The starting design is a nanobody that sits against an acylphosphatase from a Gemmatimonadota bacterium, covering a helical face and the neighboring loops and strands with its three CDRs and part of its framework. Every structure here is a model, and each verdict on binding is a prediction drawn from the modeled interface, not a measurement.

Target sequence: MSQGASAPETRRAFRVVGRVQGVGFRWWAFRHARELGLHGTVRNARDGSVELQVAGPPEAVERFRALMAAGPPGANVRGVEDLGAPDRPLPPTFEIVG

Starting nanobody: QVQLVESGGGLVQAGDSLRLSCAASGLVSSIALAGWFRQAPGREREFVASISSGGSTDYGTDSVKGRFAISRDNAKNTMYLQMNSLKPEDTAVYYCAALVRTSSGLLAEYWGQGTQVTVSS

The two are predicted to dock like this:
Amino acid sequence: MSQGASAPETRRAFRVVGRVQGVGFRWWAFRHARELGLHGTVRNARDGSVELQVAGPPEAVERFRALMAAGPPGANVRGVEDLGAPDRPLPPTFEIVG
Amino acid sequence: QVQLVESGGGLVQAGDSLRLSCAASGLVSSIALAGWFRQAPGREREFVASISSGGSTDYGTDSVKGRFAISRDNAKNTMYLQMNSLKPEDTAVYYCAALVRTSSGLLAEYWGQGTQVTVSS
């Protein structure tokens, strides 16, 4: 008998700091989130960081974090800050929100 | 179902300007992110510029950002790349790309066929 509930998901927020805006980071994030089956959001923050919120299988979230730490060509990622779990539900798809 | 069509490429002299256009047609609910990539012979495709539905822009390098400006007309589902002070290093095929939300509600990535830009010294 299959239980119809969705598999448990890990939900995480990250702040990516460095030279990370103006380098196509949001497109990079979308492509990798799609490849990994993640949903959530990405935006350019006013302080120059890129903020991400993702949900999905724990191993996919960890792989996504590693990809964000690398960044697209032209980026210089100084760090990825783990902000814990988002307080609000995430969209069912991966969205670019700012 | 969605088609992106570029126009405005050509042969110009160093220092000249060109304006590229990219029109989207088909089953488009919205365009979350629209942009340009370029590929010079023997090189990997590189990101040039993008613009979100809210108008937030990205550029691939500082030298591009100072010379190129991306814009969009949401009513026409068209985006533009204004390229000023062109250099021979800008010679490439320029591809329009977009992350489009279709009627299914999912984002998908679409690409145009490309337009050649050649900048002679």

Residues are numbered sequentially along each chain, not by an antibody scheme, and target residues are always identified as such. Target W27 lies at the center, surrounded by the nanobody's L33, F37, S50, A97 and L99. On one side, D58 in CDR2 pairs with target R26 and hydrogen bonds to the backbone of target G22. On the other, R101 in CDR3 forms a salt bridge with target E95. This design is the initial running best.

The first mutant, E109D, shortens a CDR3 glutamate that hydrogen bonds to target W27. Predicted affinity falls. The aspartate only grazes target F30 and R31, probably because it keeps the charge but lacks the reach to make the original bond.

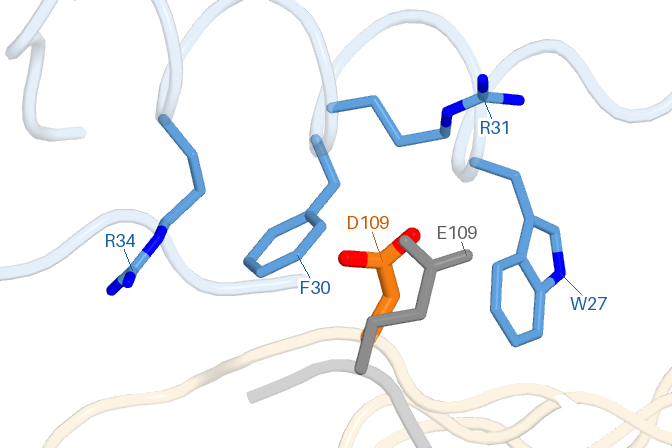
E109D near target W27, F30, R31 and R34, with the old side chain in gray, the new one in orange and the target in blue. The close-ups each come from a single predicted structure, whose polar contacts are dashed; the discussion ignores those that don't recur across predictions.

L106P replaces a CDR3 leucine that makes only slight contact with target T93. The mutation is computed to be favorable and enters the running best. Proline packs against that threonine, and its ring may also hold the loop in a suitable shape.

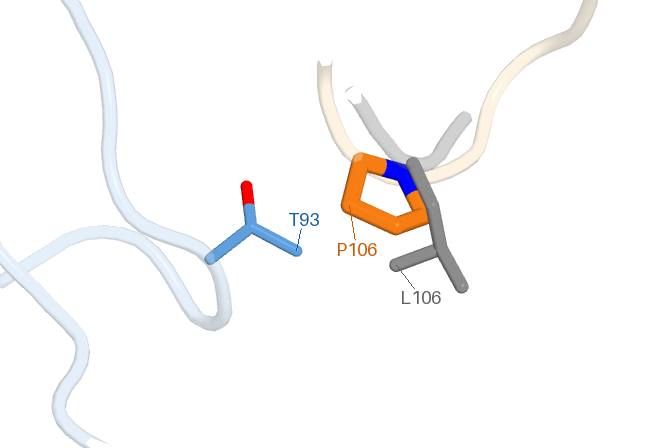
L106P beside target T93.

The next mutant combines A34S, S52N and A97Q. A34 in CDR1 brushes target W27, A97 in CDR3 packs against it, and S52 in CDR2 has no stable partner. It ranks better, and all three mutations are carried forward. S34 and Q97 keep their predecessors' contacts, N52 just reaches target G98, and S50 stops packing on the tryptophan. These small shifts do not explain the gain or single out a mutation.

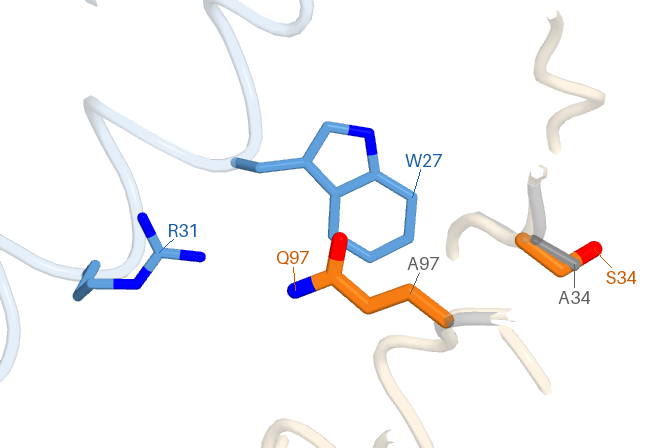
A97Q and A34S with target W27 and R31.

S34T, P106A and L107Y together alter the serine at the edge of target W27, the proline on target T93 and a CDR3 leucine resting on target F30. Predicted affinity falls sharply, and the model finds no reliable placement for the nanobody. Loss of the proline ring or crowding by either larger residue could be responsible.

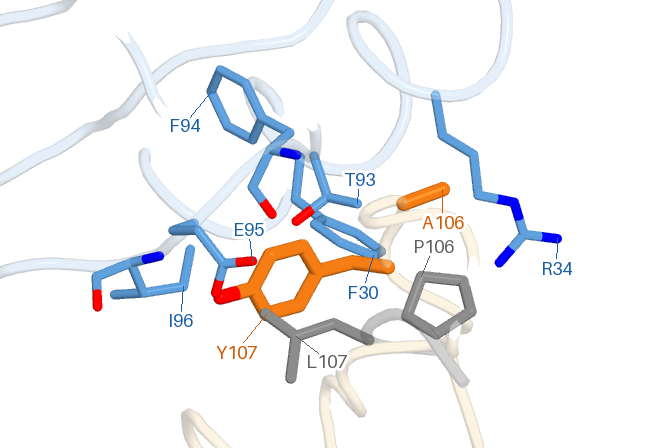
L107Y and P106A, laid onto the earlier pose, near target F30, R34, T93 and E95.

In the running best, E109 now forms a salt bridge with target R31, and E109L exchanges it for a nonpolar side chain. This is predicted to impair binding severely. No dependable pose emerges, which suggests that in these surroundings leucine cannot make up for the lost charge pair.

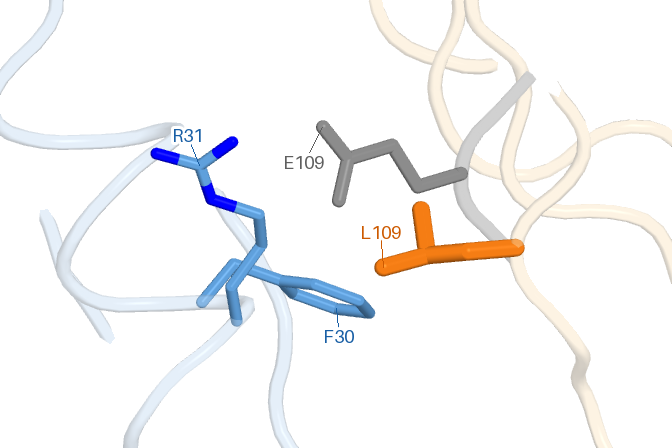
E109L beside target F30 and R31.

S34F puts an aromatic ring where serine lightly touches target W27. The mutant ranks far worse and cannot be placed with confidence. Position 34 probably has too little room for a ring, either against the target or within the nanobody itself.

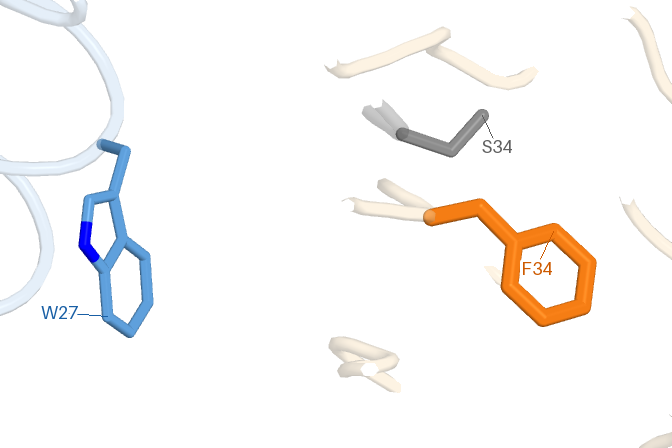
S34F next to target W27.

L33F, S34G and D58E are then made together. L33 packs on target R26, W27 and I96, S34 skirts target W27, and D58 hydrogen bonds to target N44 and the G22 backbone. The combination is computed to be strongly unfavorable. F33 and G34 retain the old contacts, and E58 even adds a salt bridge to target R26, while A32 loses its packing on target I96. A bulkier residue beside a flexible glycine may disturb CDR1, but the contacts alone do not account for so large a drop.

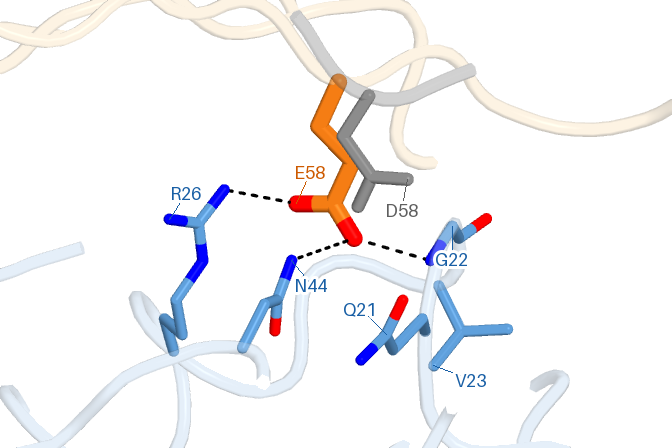
D58E among target Q21, G22, V23, R26 and N44.

The mutations D58N, Y59F and L99F affect the aspartate bonded to target G22 and N44, a tyrosine that grazes target G22, and a CDR3 leucine lying against target W27, F30 and I96. Predicted affinity drops steeply, leaving the pose uncertain. Removing a negative charge near target R26 and enlarging a well-packed leucine are both plausible causes.

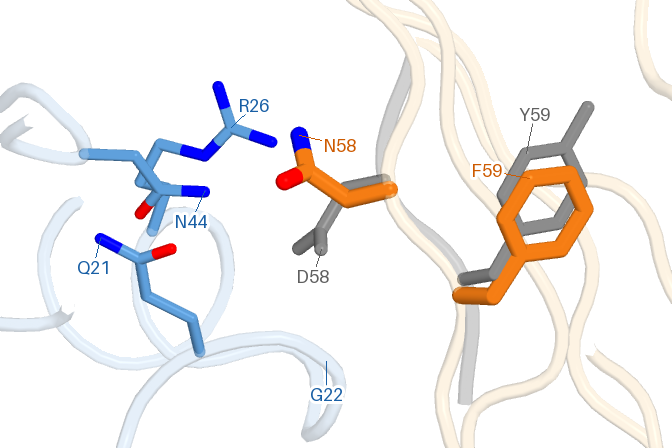
D58N and Y59F, laid onto the earlier pose, near target Q21, G22, R26 and N44.

A98T, L107F and A108H enlarge three CDR3 residues. A98 is in marginal contact with target W27 and A108 with target F30 and R34, while L107 packs on target F30. The mutant ranks much worse. The new side chains gain no partners, and elsewhere A32 leaves target I96, L33 leaves target R26, and R101 loses its salt bridge. The added bulk appears to shift the loops out of position.

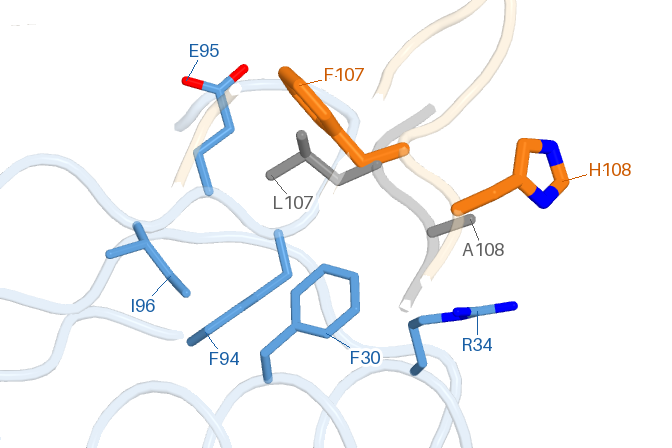
L107F and A108H near target F30, R34, E95 and I96.

D58E is next made alone, lengthening the acid that bonds to target G22 and N44. Predicted affinity rises, and this mutant becomes the running best. Glutamate keeps both hydrogen bonds, packs against target Q21 and G22, and forms a salt bridge with target R26. The extra methylene seems to let one carboxylate serve all three polar partners. The earlier loss with D58E therefore probably involved the accompanying CDR1 mutations.

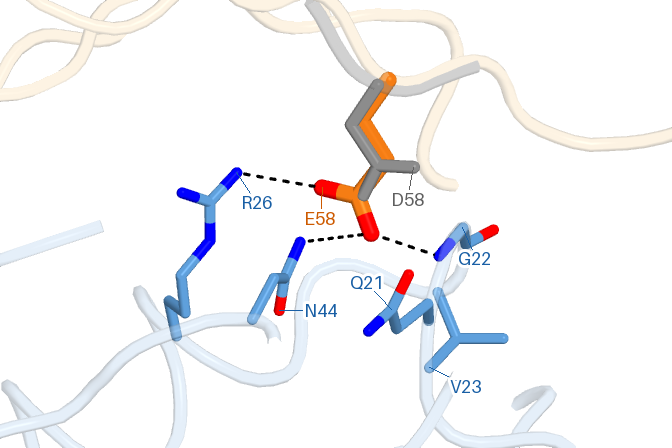
D58E with target Q21, G22, V23, R26 and N44.

L99I, R101P and L107D change the leucine on target W27, F30 and I96, the arginine paired with target E95, and the second leucine on target F30. Together they are predicted to impair binding greatly, and no credible pose is found. The mutant gives up a salt bridge and brings a charge to an aromatic surface, and either could be costly.

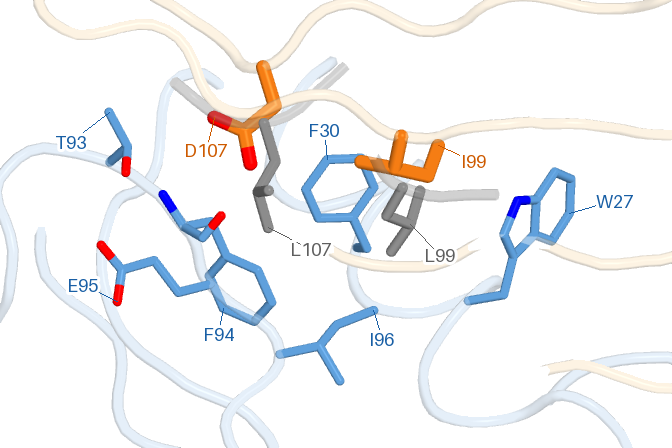
L99I and L107D near target W27, F30, E95 and I96.

Another mutant carries L33G, L99D and P106L. The two original leucines share target W27 and I96, and the proline rests on target T93. It ranks far below the running best, with no trustworthy placement. Stripping away one leucine and making the other an acid would remove much of the nonpolar cover over the tryptophan, although the proline's loss may contribute.

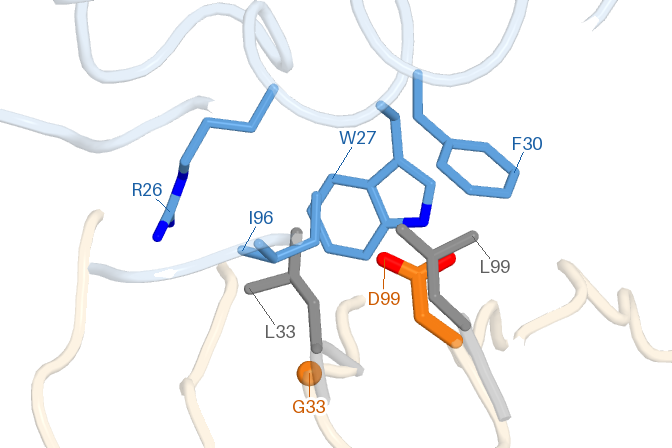
L99D and L33G, laid onto the earlier pose, near target R26, W27, F30 and I96.

E109L returns, now with E58 present, and again replaces the glutamate paired with target R31. Predicted affinity falls heavily. This time the leucine is seen packing on target W27 and F30, but L107 loses target F30 and A32 loses target I96. The new packing seems to come at the expense of existing contacts as well as the salt bridge.

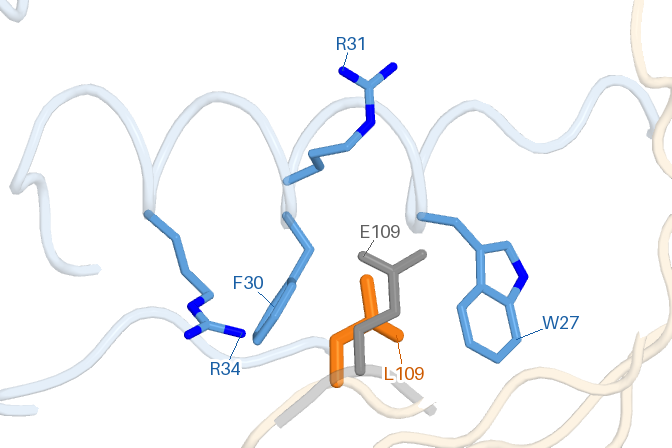
E109L among target W27, F30, R31 and R34.

The following mutant joins E109L to Q97A and A108Y. Beforehand, E109 pairs with target R31, Q97 packs on target W27, and A108 scarcely reaches target F30 and R34. The set is computed to be favorable and is kept in the running best. A97 and L109 both pack on target W27, and Y108 lies against target R34. S50 switches its hydrogen bond from target R26 to W27, while A32 leaves target I96. Since E109L alone is unfavorable, context matters: the smaller residue at 97 may make room for leucine, or the tyrosine may offset its cost.

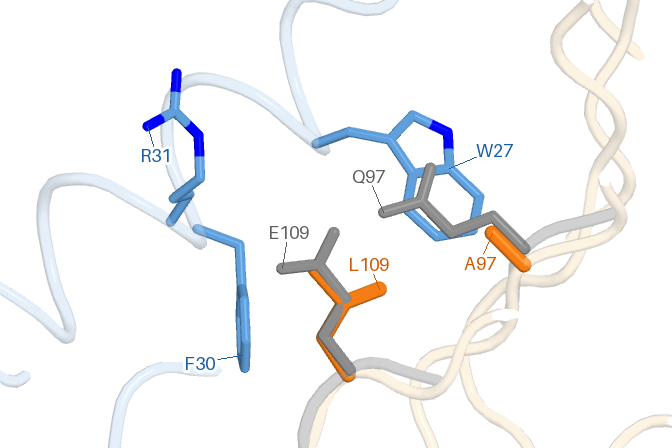
E109L and Q97A with target W27, F30 and R31.

S34A restores the starting residue at the rim of target W27. Predicted affinity is essentially unchanged, and the running best keeps serine. Alanine makes the same faint contact, so the hydroxyl appears to add little here.

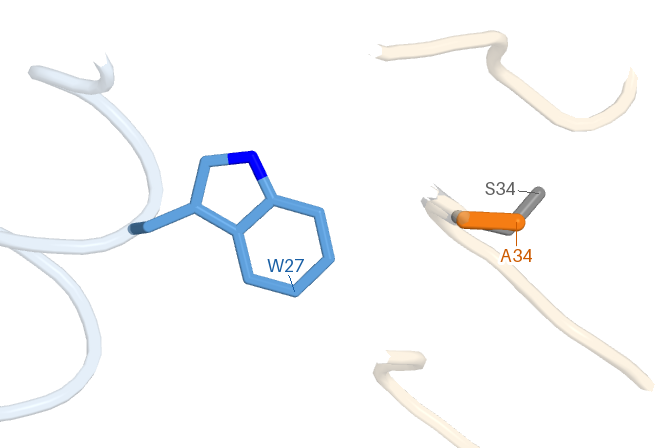
S34A beside target W27.

L33F, S50A and E58L replace the leucine on target R26 and W27, the serine bonded to target W27, and the glutamate that engages target G22, R26 and N44. The result is computed to be highly unfavorable, and the pose is unresolved. Neither alanine nor leucine can supply those side-chain polar bonds, a likely cause, though the larger ring at 33 may also matter.

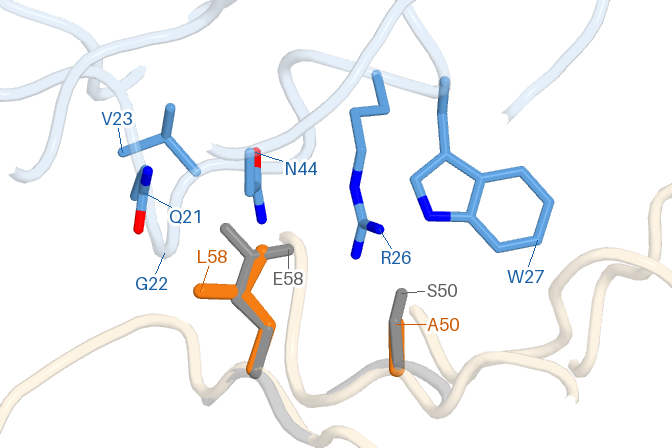
E58L and S50A, laid onto the earlier pose, near target G22, R26, W27 and N44.

With L33A, S34M and Y108D, the residues changed are the same leucine on target R26 and W27, the serine grazing target W27, and the tyrosine on target R34. This mutant ranks far worse. D108 makes a salt bridge with target R34, but A33 no longer reaches target R26 and M34 gains nothing. The S50 hydrogen bond and R101 salt bridge also disappear. One new charge pair apparently cannot repay these losses.

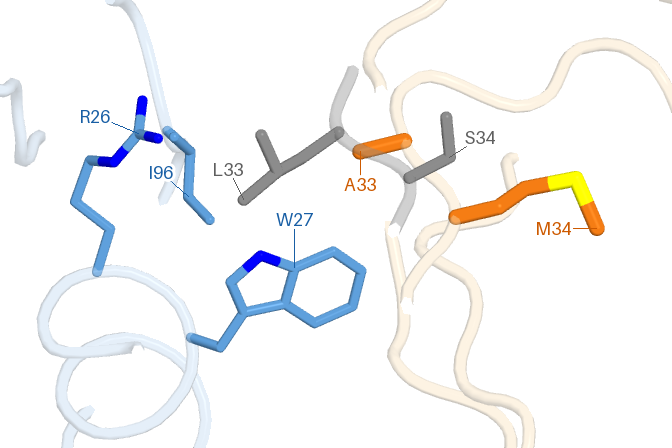
L33A and S34M near target R26, W27 and I96.

R101A removes the arginine that pairs with target E95. The mutation is predicted to impair binding. Alanine holds no lasting contact, and S50 moves its hydrogen bond back from target W27 to R26. This single substitution suggests that the salt bridge contributes to the interface.

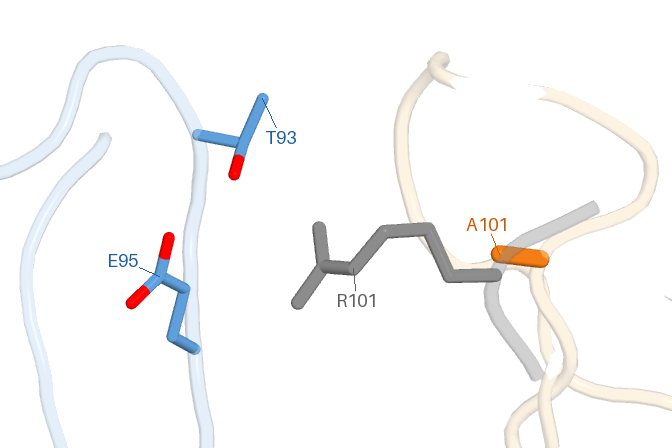
R101A near target T93 and E95.

The best design overall is the mutant that gained Q97A, A108Y and E109L. It differs from the start by A34S, S52N, D58E, L106P, A108Y and E109L, ranks far better, and has a confidently modeled interface.

Final nanobody: QVQLVESGGGLVQAGDSLRLSCAASGLVSSIALSGWFRQAPGREREFVASINSGGSTEYGTDSVKGRFAISRDNAKNTMYLQMNSLKPEDTAVYYCAALVRTSSGPLYLYWGQGTQVTVSS

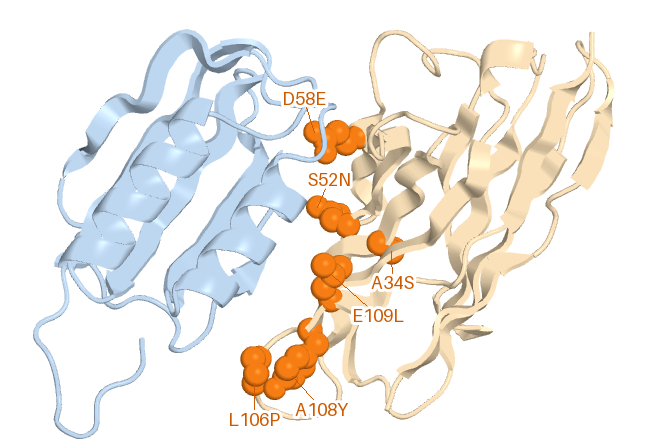
The final complex, with the target in pale blue, the nanobody in pale orange and side chains that differ from the start as orange spheres.

For this target, the predictions favor a closely fitted, mostly nonpolar enclosure of target W27, built from L33, F37, F47, A97, L99 and L109, with a hydrogen bond from S50. Leucines at 99 and 107 cover target F30, and proline at 106 suits target T93. Two charged residues flank this core: glutamate at 58, long enough to join target G22, R26 and N44, and arginine at 101, opposite target E95. Tyrosine at 108 packs on target R34, and leucine at 109 is favored only in the mutant that also has A97 and Y108. Otherwise, glutamate is preferred there. Position 34 does best with serine or alanine. The predictions argue against a bulky ring at 34 and against removing the arginine at 101. Less certainly, because those mutations come in groups, they also disfavor neutralizing position 58 or replacing the leucines at 33, 99 and 107.